The starting design was a 64-residue helical minibinder against an EthD domain-containing protein from Crucibulum laeve.

Target sequence: MPTTIIVLFKRRPGITNEEFINGCNTAVPQFQSMGVFNQGKITRFNKFHVSLEQAKQLSSLKPDVAASSFDAMVELEVNSIQEFIGNFDQSEYLEKVAGAQQKLIDPSSLQVMIGGYDVKFP

Starting binder: SGAFEALENMPLPEKPSPETAIEAIFFYYAIVMAIKEGLYSPEDKARLERLAEKAREILERARQ

Binder helix 2 made most of the interface, lying across a largely hydrophobic target surface that included I81, F84, I85, F88, Y93, L94, P107, L110 and V112. Helix 1 reached target S108, and binder R63 on helix 3 hydrogen-bonded to the backbone of target I85 and F88 and to Q90. Every structure and binding effect here was computed, and none was measured. Each variant was built on the best design so far, the incumbent, and compared with it.

## Variant 1: M33R

M33R was a poorer predicted binder. The helix 2 methionine had rested against target A98 and Q102, and with arginine there the complex could not be modelled reliably. A charged group may be hard to accommodate where a flexible, nonpolar side chain had fitted.

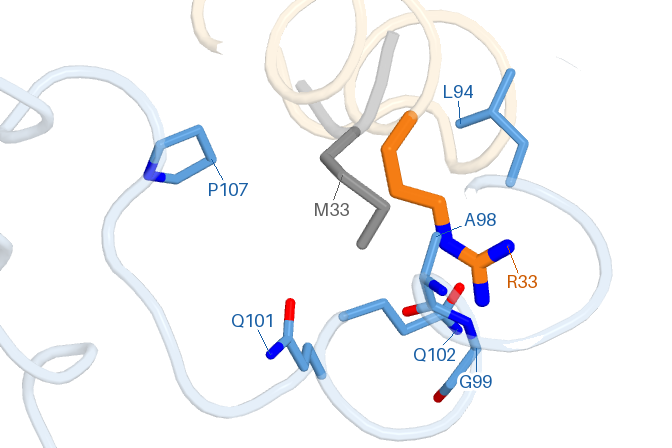
M33R overlaid on the earlier pose near target A98 and Q102, with the old side chain gray, the new one orange and target residues blue. Here and below, any dashes link polar atoms that lie close in one sampled model; the text goes by what most predictions agree on, which may be fewer bonds.

## Variant 2: A3Q+I22E+E37N

Predicted affinity fell sharply with A3Q+I22E+E37N, and no dependable pose emerged. On helix 2, I22 had nestled among target I5, I81, F84, I85 and I114, while E37 had formed a salt bridge with target R12. A3 on helix 1 had only grazed the target. Burying glutamate among hydrophobic residues is the obvious suspect, though it was not tested alone.

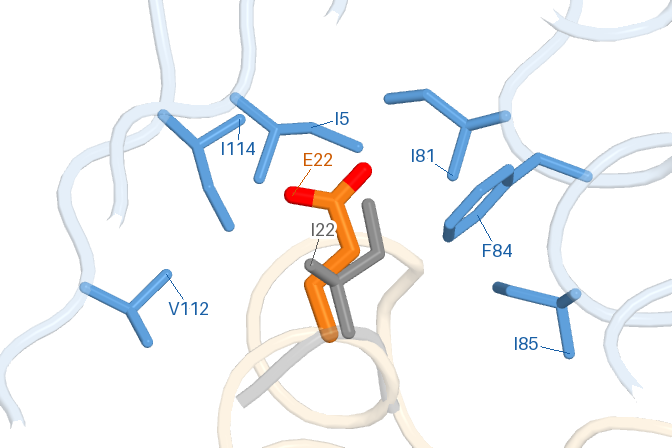
I22E overlaid on the earlier pose, among target I5, I81, F84, I85 and I114.

## Variant 3: F27M+A30V

F27M+A30V lowered predicted affinity and left the binding mode uncertain. Both helix 2 residues had touched target L110, and A30 also met P107. A branched valine may crowd a spot that suited alanine, but the loss of the aromatic ring could also have contributed.

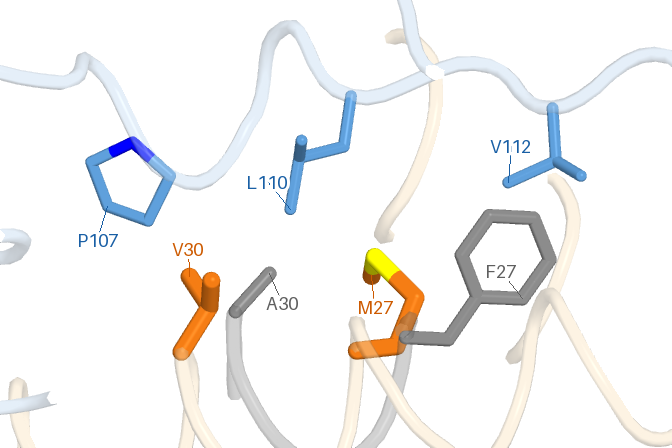
A30V and F27M beside target P107, L110 and V112.

## Variant 4: Y29F

Y29F was a better predicted binder and became the incumbent. The helix 2 tyrosine had contacted target Y93 and A98 and hydrogen-bonded to Q101. Phenylalanine gave up that bond and lay against target F88, Q90 and Y93. Removing the hydroxyl probably let the ring settle among its aromatic neighbours, which appears to have been worth more than the hydrogen bond.

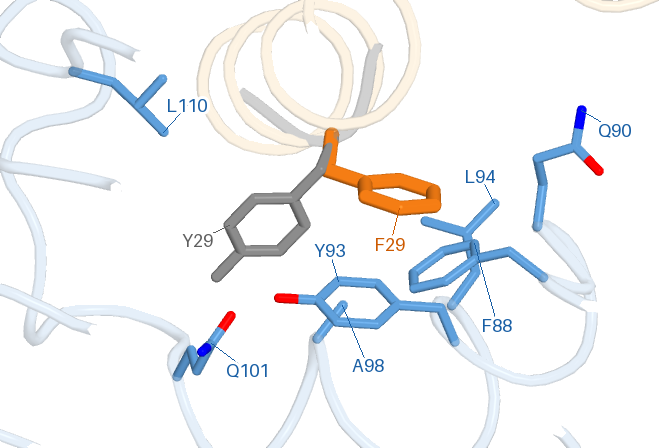
Y29F with target F88, Q90, Y93, A98 and Q101.

## Variant 5: P18T

With P18T, predicted affinity dropped steeply. Threonine touched target I81 just as proline had, although binder E37, far along the same helix, lost its hydrogen bond to the target K103 backbone. These contacts hardly explain so large an effect. Proline's rigidity may help set the start of helix 2.

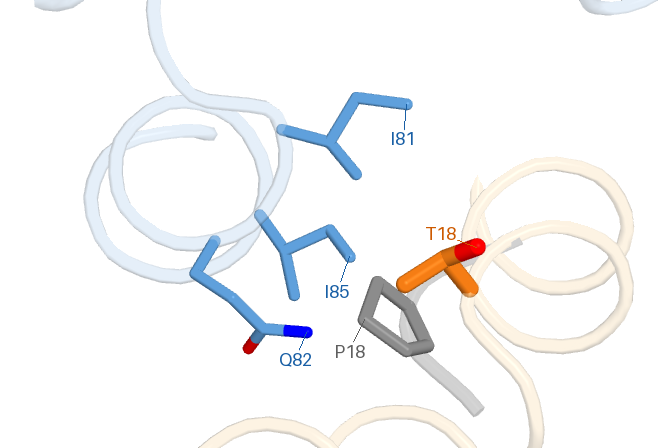
P18T next to target I81, Q82 and I85.

## Variant 6: F4V+E23L+F27L

Predicted affinity rose with F4V+E23L+F27L, and all three mutations were carried forward. On helix 2, L23 added target L110 to the glutamate's V112 contact, and L27 reached P107 as well as L110. On helix 1, V4 kept P107 but let go of S108.

The pose shifted: binder A3 settled against target S108 and L110, making a backbone-to-backbone hydrogen bond with S108, while A21 and I22 lost some contacts around target I81 to I85. Leucine plausibly suits this nonpolar patch better than glutamate, but the gain belongs to the set.

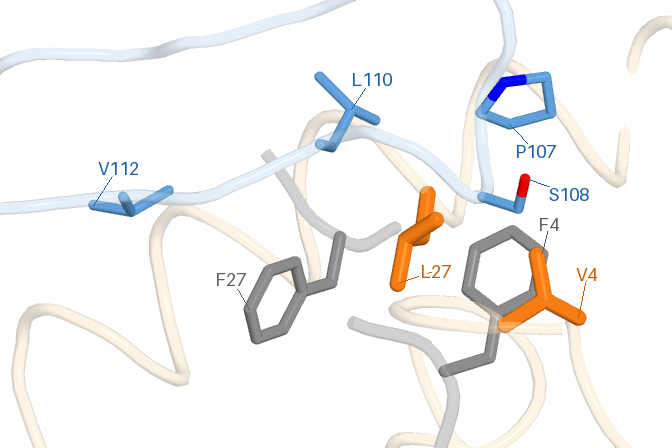
F27L and F4V near target P107, S108, L110 and V112.

## Variant 7: P18S+A62R

P18S+A62R made a poorer predicted binder. On helix 3, R62 kept alanine's backbone hydrogen bond to target Q82, added a side-chain bond to it and touched I85. Serine, however, only brushed target I81, where proline had sat firmly. As with threonine, losing the proline may have been the cost, and the arginine's new contacts did not rescue the pair.

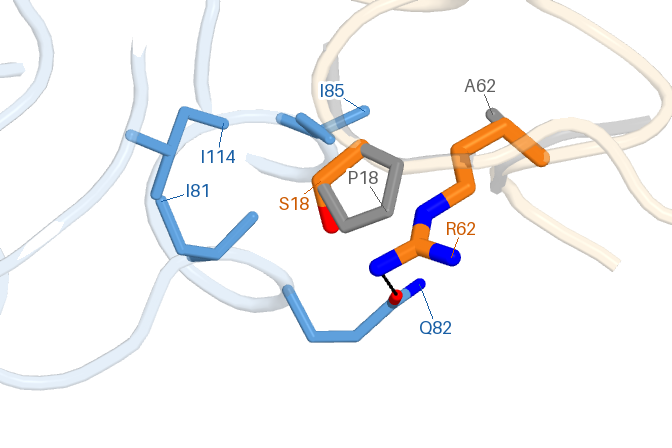
A62R and P18S with target I81, Q82, I85 and I114.

## Variant 8: V4F+L23Q+F29Y

Predicted affinity fell a long way with V4F+L23Q+F29Y. F4 regained target S108, and Q23 traded nonpolar contact with target L110 for a hydrogen bond to its backbone. Y29 lost the phenylalanine's contact with target A98 without recovering the bond to Q101. Binder A3 and L27 also lost contacts. The result fits a preference for nonpolar side chains at 23 and 29, though only position 29 had been tested alone.

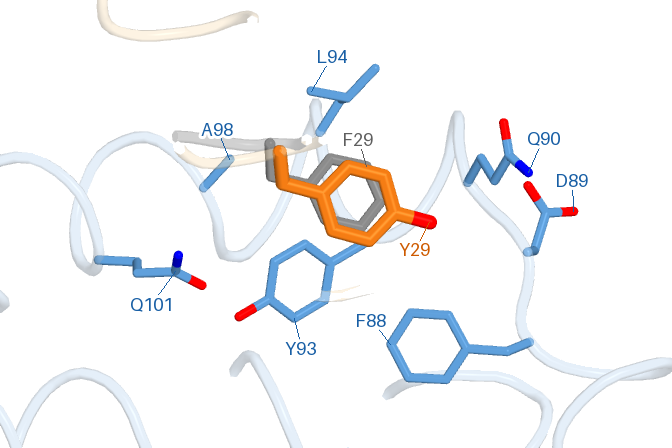
F29Y among target F88, Q90, Y93, L94 and A98.

## Variant 9: F26S+L27I+R63T

F26S+L27I+R63T was a much poorer predicted binder, with no trustworthy placement on the target. F26, in the middle of helix 2, had leaned on target Y93, L27 had covered P107 and L110, and R63 had supplied hydrogen bonds from helix 3. Serine offers little hydrophobic surface and threonine lacks arginine's reach, so several supports probably went at once.

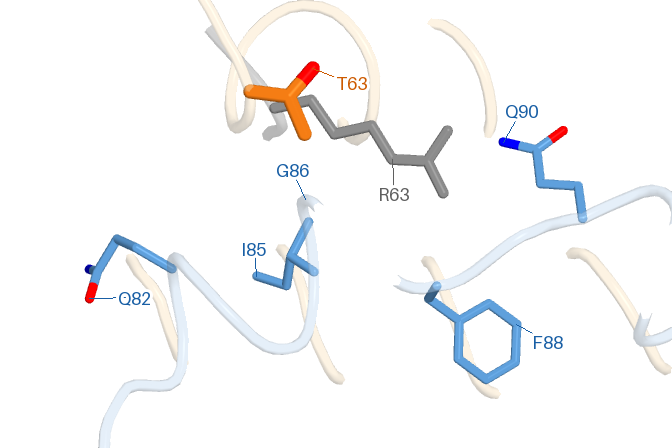
R63T near target I85, F88 and Q90.

## Variant 10: E19A+F26M+L27K

A large fall in predicted affinity followed E19A+F26M+L27K, all on helix 2. A19 retained only a faint touch of the glutamate's contacts with target V112 and I114. M26 kept its backbone hydrogen bond to target Q101 but moved from Y93 to L110. K27 found no lasting partner, and binder A3 lost its hold on target S108 and L110. Lysine seems a poor match for the nonpolar P107 and L110 patch, although its share of the loss is unknown.

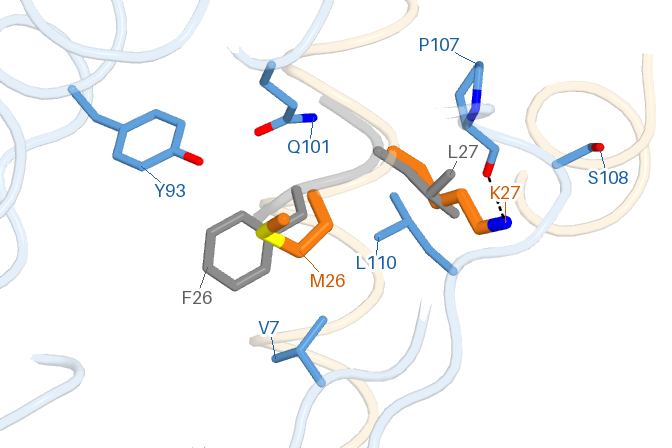
F26M and L27K with target Y93, Q101, P107 and L110.

## Variant 11: A62S+R63M

A62S+R63M on helix 3 weakened predicted binding greatly. S62 lost the backbone bond to target Q82, and M63 merely rested against I85, since methionine cannot replace arginine's hydrogen-bond donors. Across the interface, binder L7 and M10 met target S108 while A3 came away. Helix 3's polar contacts may therefore help position the whole binder.

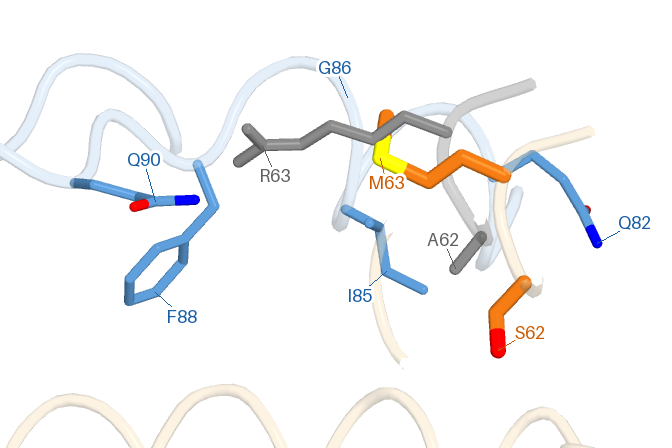
R63M and A62S beside target Q82, I85, F88 and Q90.

## Variant 12: M10E+I25L

M10E+I25L was a better predicted binder and took over as incumbent. Loop position 10 had no persistent target contact before or after, and on helix 2, L25 met target F88 as isoleucine had. The differences lay elsewhere: binder I22 gained target F84 and I85 and V32 gained L94, while P18 lost I81, F29 lost A98 and R63 lost its bond to Q90. Leucine may have seated the helix better, or glutamate may suit the loop, and the contacts do not decide between them.

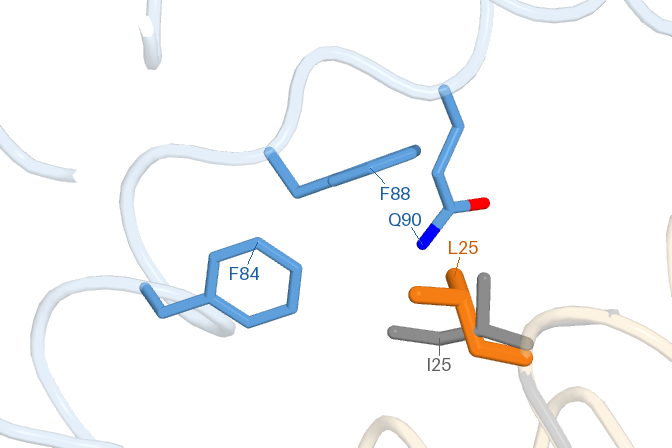
I25L with target F84, F88 and Q90.

## Variant 13: A30N

Predicted affinity fell heavily with A30N. Asparagine kept the contact with target P107 and added I105, but binder A3 lost its backbone bond and its contacts at S108 and L110. A larger, polar side chain at this helix 2 position probably disturbed the close fit. Together with the earlier valine variant, this suggests little spare room.

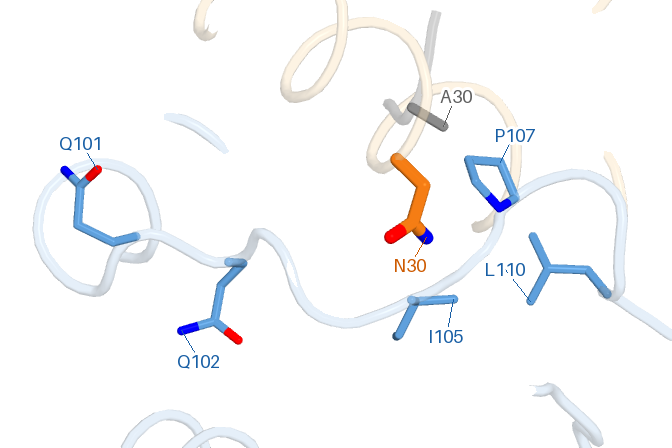
A30N near target I105, P107 and L110.

## Variant 14: F26Q+R63K

F26Q+R63K was a far poorer predicted binder. Q26 added a side-chain hydrogen bond to target Q101 and touched L110, but gave up the ring's contacts with F88 and Y93. K63 bonded to target Q90 in place of the I85 backbone. The new polar bonds apparently did not make up for what was lost, though either mutation could have been responsible.

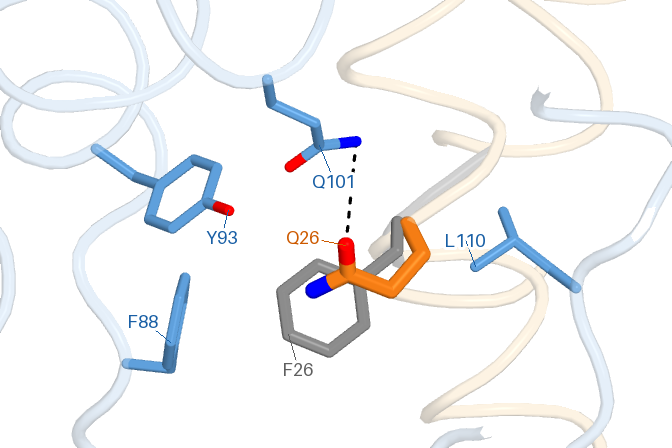
F26Q with target F88, Y93, Q101 and L110.

## Variant 15: A3V+Y28K

Predicted affinity fell with A3V+Y28K. On helix 2, K28 hydrogen-bonded to target Q90, which tyrosine had only skimmed. On helix 1, V3 still touched target S108 but lost the backbone bond and the L110 contact, and binder V4 left P107. The bulkier valine may have kept helix 1 from approaching closely.

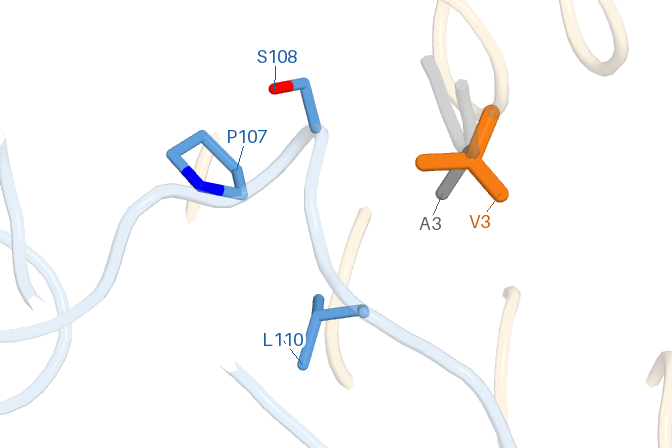
A3V beside target P107, S108 and L110.

## Variant 16: F26L

F26L left predicted affinity essentially unchanged, and the incumbent stayed. Leucine preserved the backbone bond to target Q101 and exchanged F88 and Y93 for V7 and L110. An aromatic ring thus seems dispensable here if another sizeable hydrophobic side chain finds nonpolar partners.

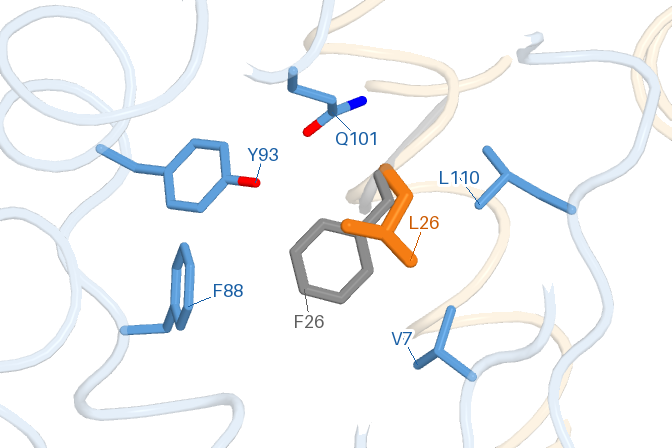
F26L among target V7, F88, Y93, Q101 and L110.

## Variant 17: S1R+A21G+R63Q

With S1R+A21G+R63Q, predicted affinity plunged and the pose could not be established. The terminal S1 and helix 2's A21 had made only glancing contact with target S108 and I85, respectively, while R63 had bonded to the I85 backbone. Glycine may have destabilized the helix, and glutamine may have been too short to hold that bond.

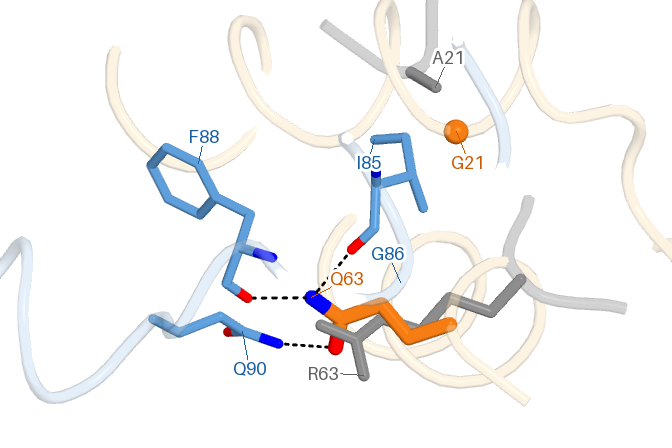
R63Q near target I85, G86, F88 and Q90.

## The resulting design

The best design was variant 12, carrying F4V+M10E+E23L+I25L+F27L+Y29F. It was a much better predicted binder than the start, with a confidently modelled interface.

Final binder: SGAVEALENEPLPEKPSPETAILALFLYFAIVMAIKEGLYSPEDKARLERLAEKAREILERARQ

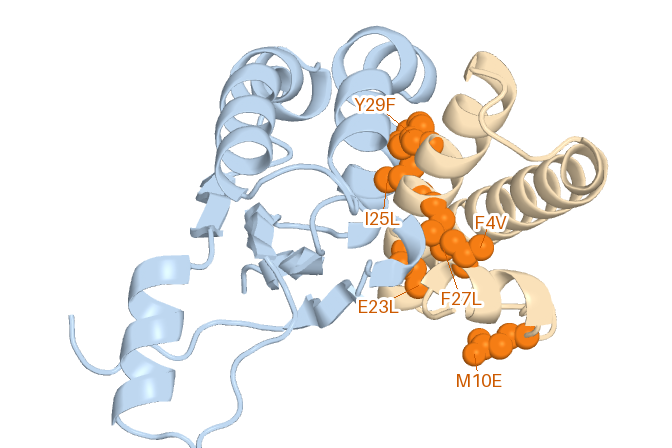
The whole final complex, with the target pale blue, the binder pale orange and side chains that differ from the start as orange spheres.

The predictions favor a continuous hydrophobic face on binder helix 2. That means I22 against target I5, F84, I85 and V112, leucines at 23 and 27 around target L110, L25 against F88, and M33 against A98 and Q102. At position 29, facing target F88 and Y93, they prefer phenylalanine to tyrosine, while position 26 accepts phenylalanine or leucine.

They also favor small side chains where the binder comes close: A30 against target P107, and A3 where helix 1 bonds to the S108 backbone. P18 appears worth keeping, as does R63 with its bond to the target I85 backbone. Every variant replacing R63 had much lower predicted affinity, although each carried other mutations too.

The things to avoid are charged or polar residues in the hydrophobic core of the interface, extra bulk at positions 3 and 30, and trading nonpolar contact for a new hydrogen bond.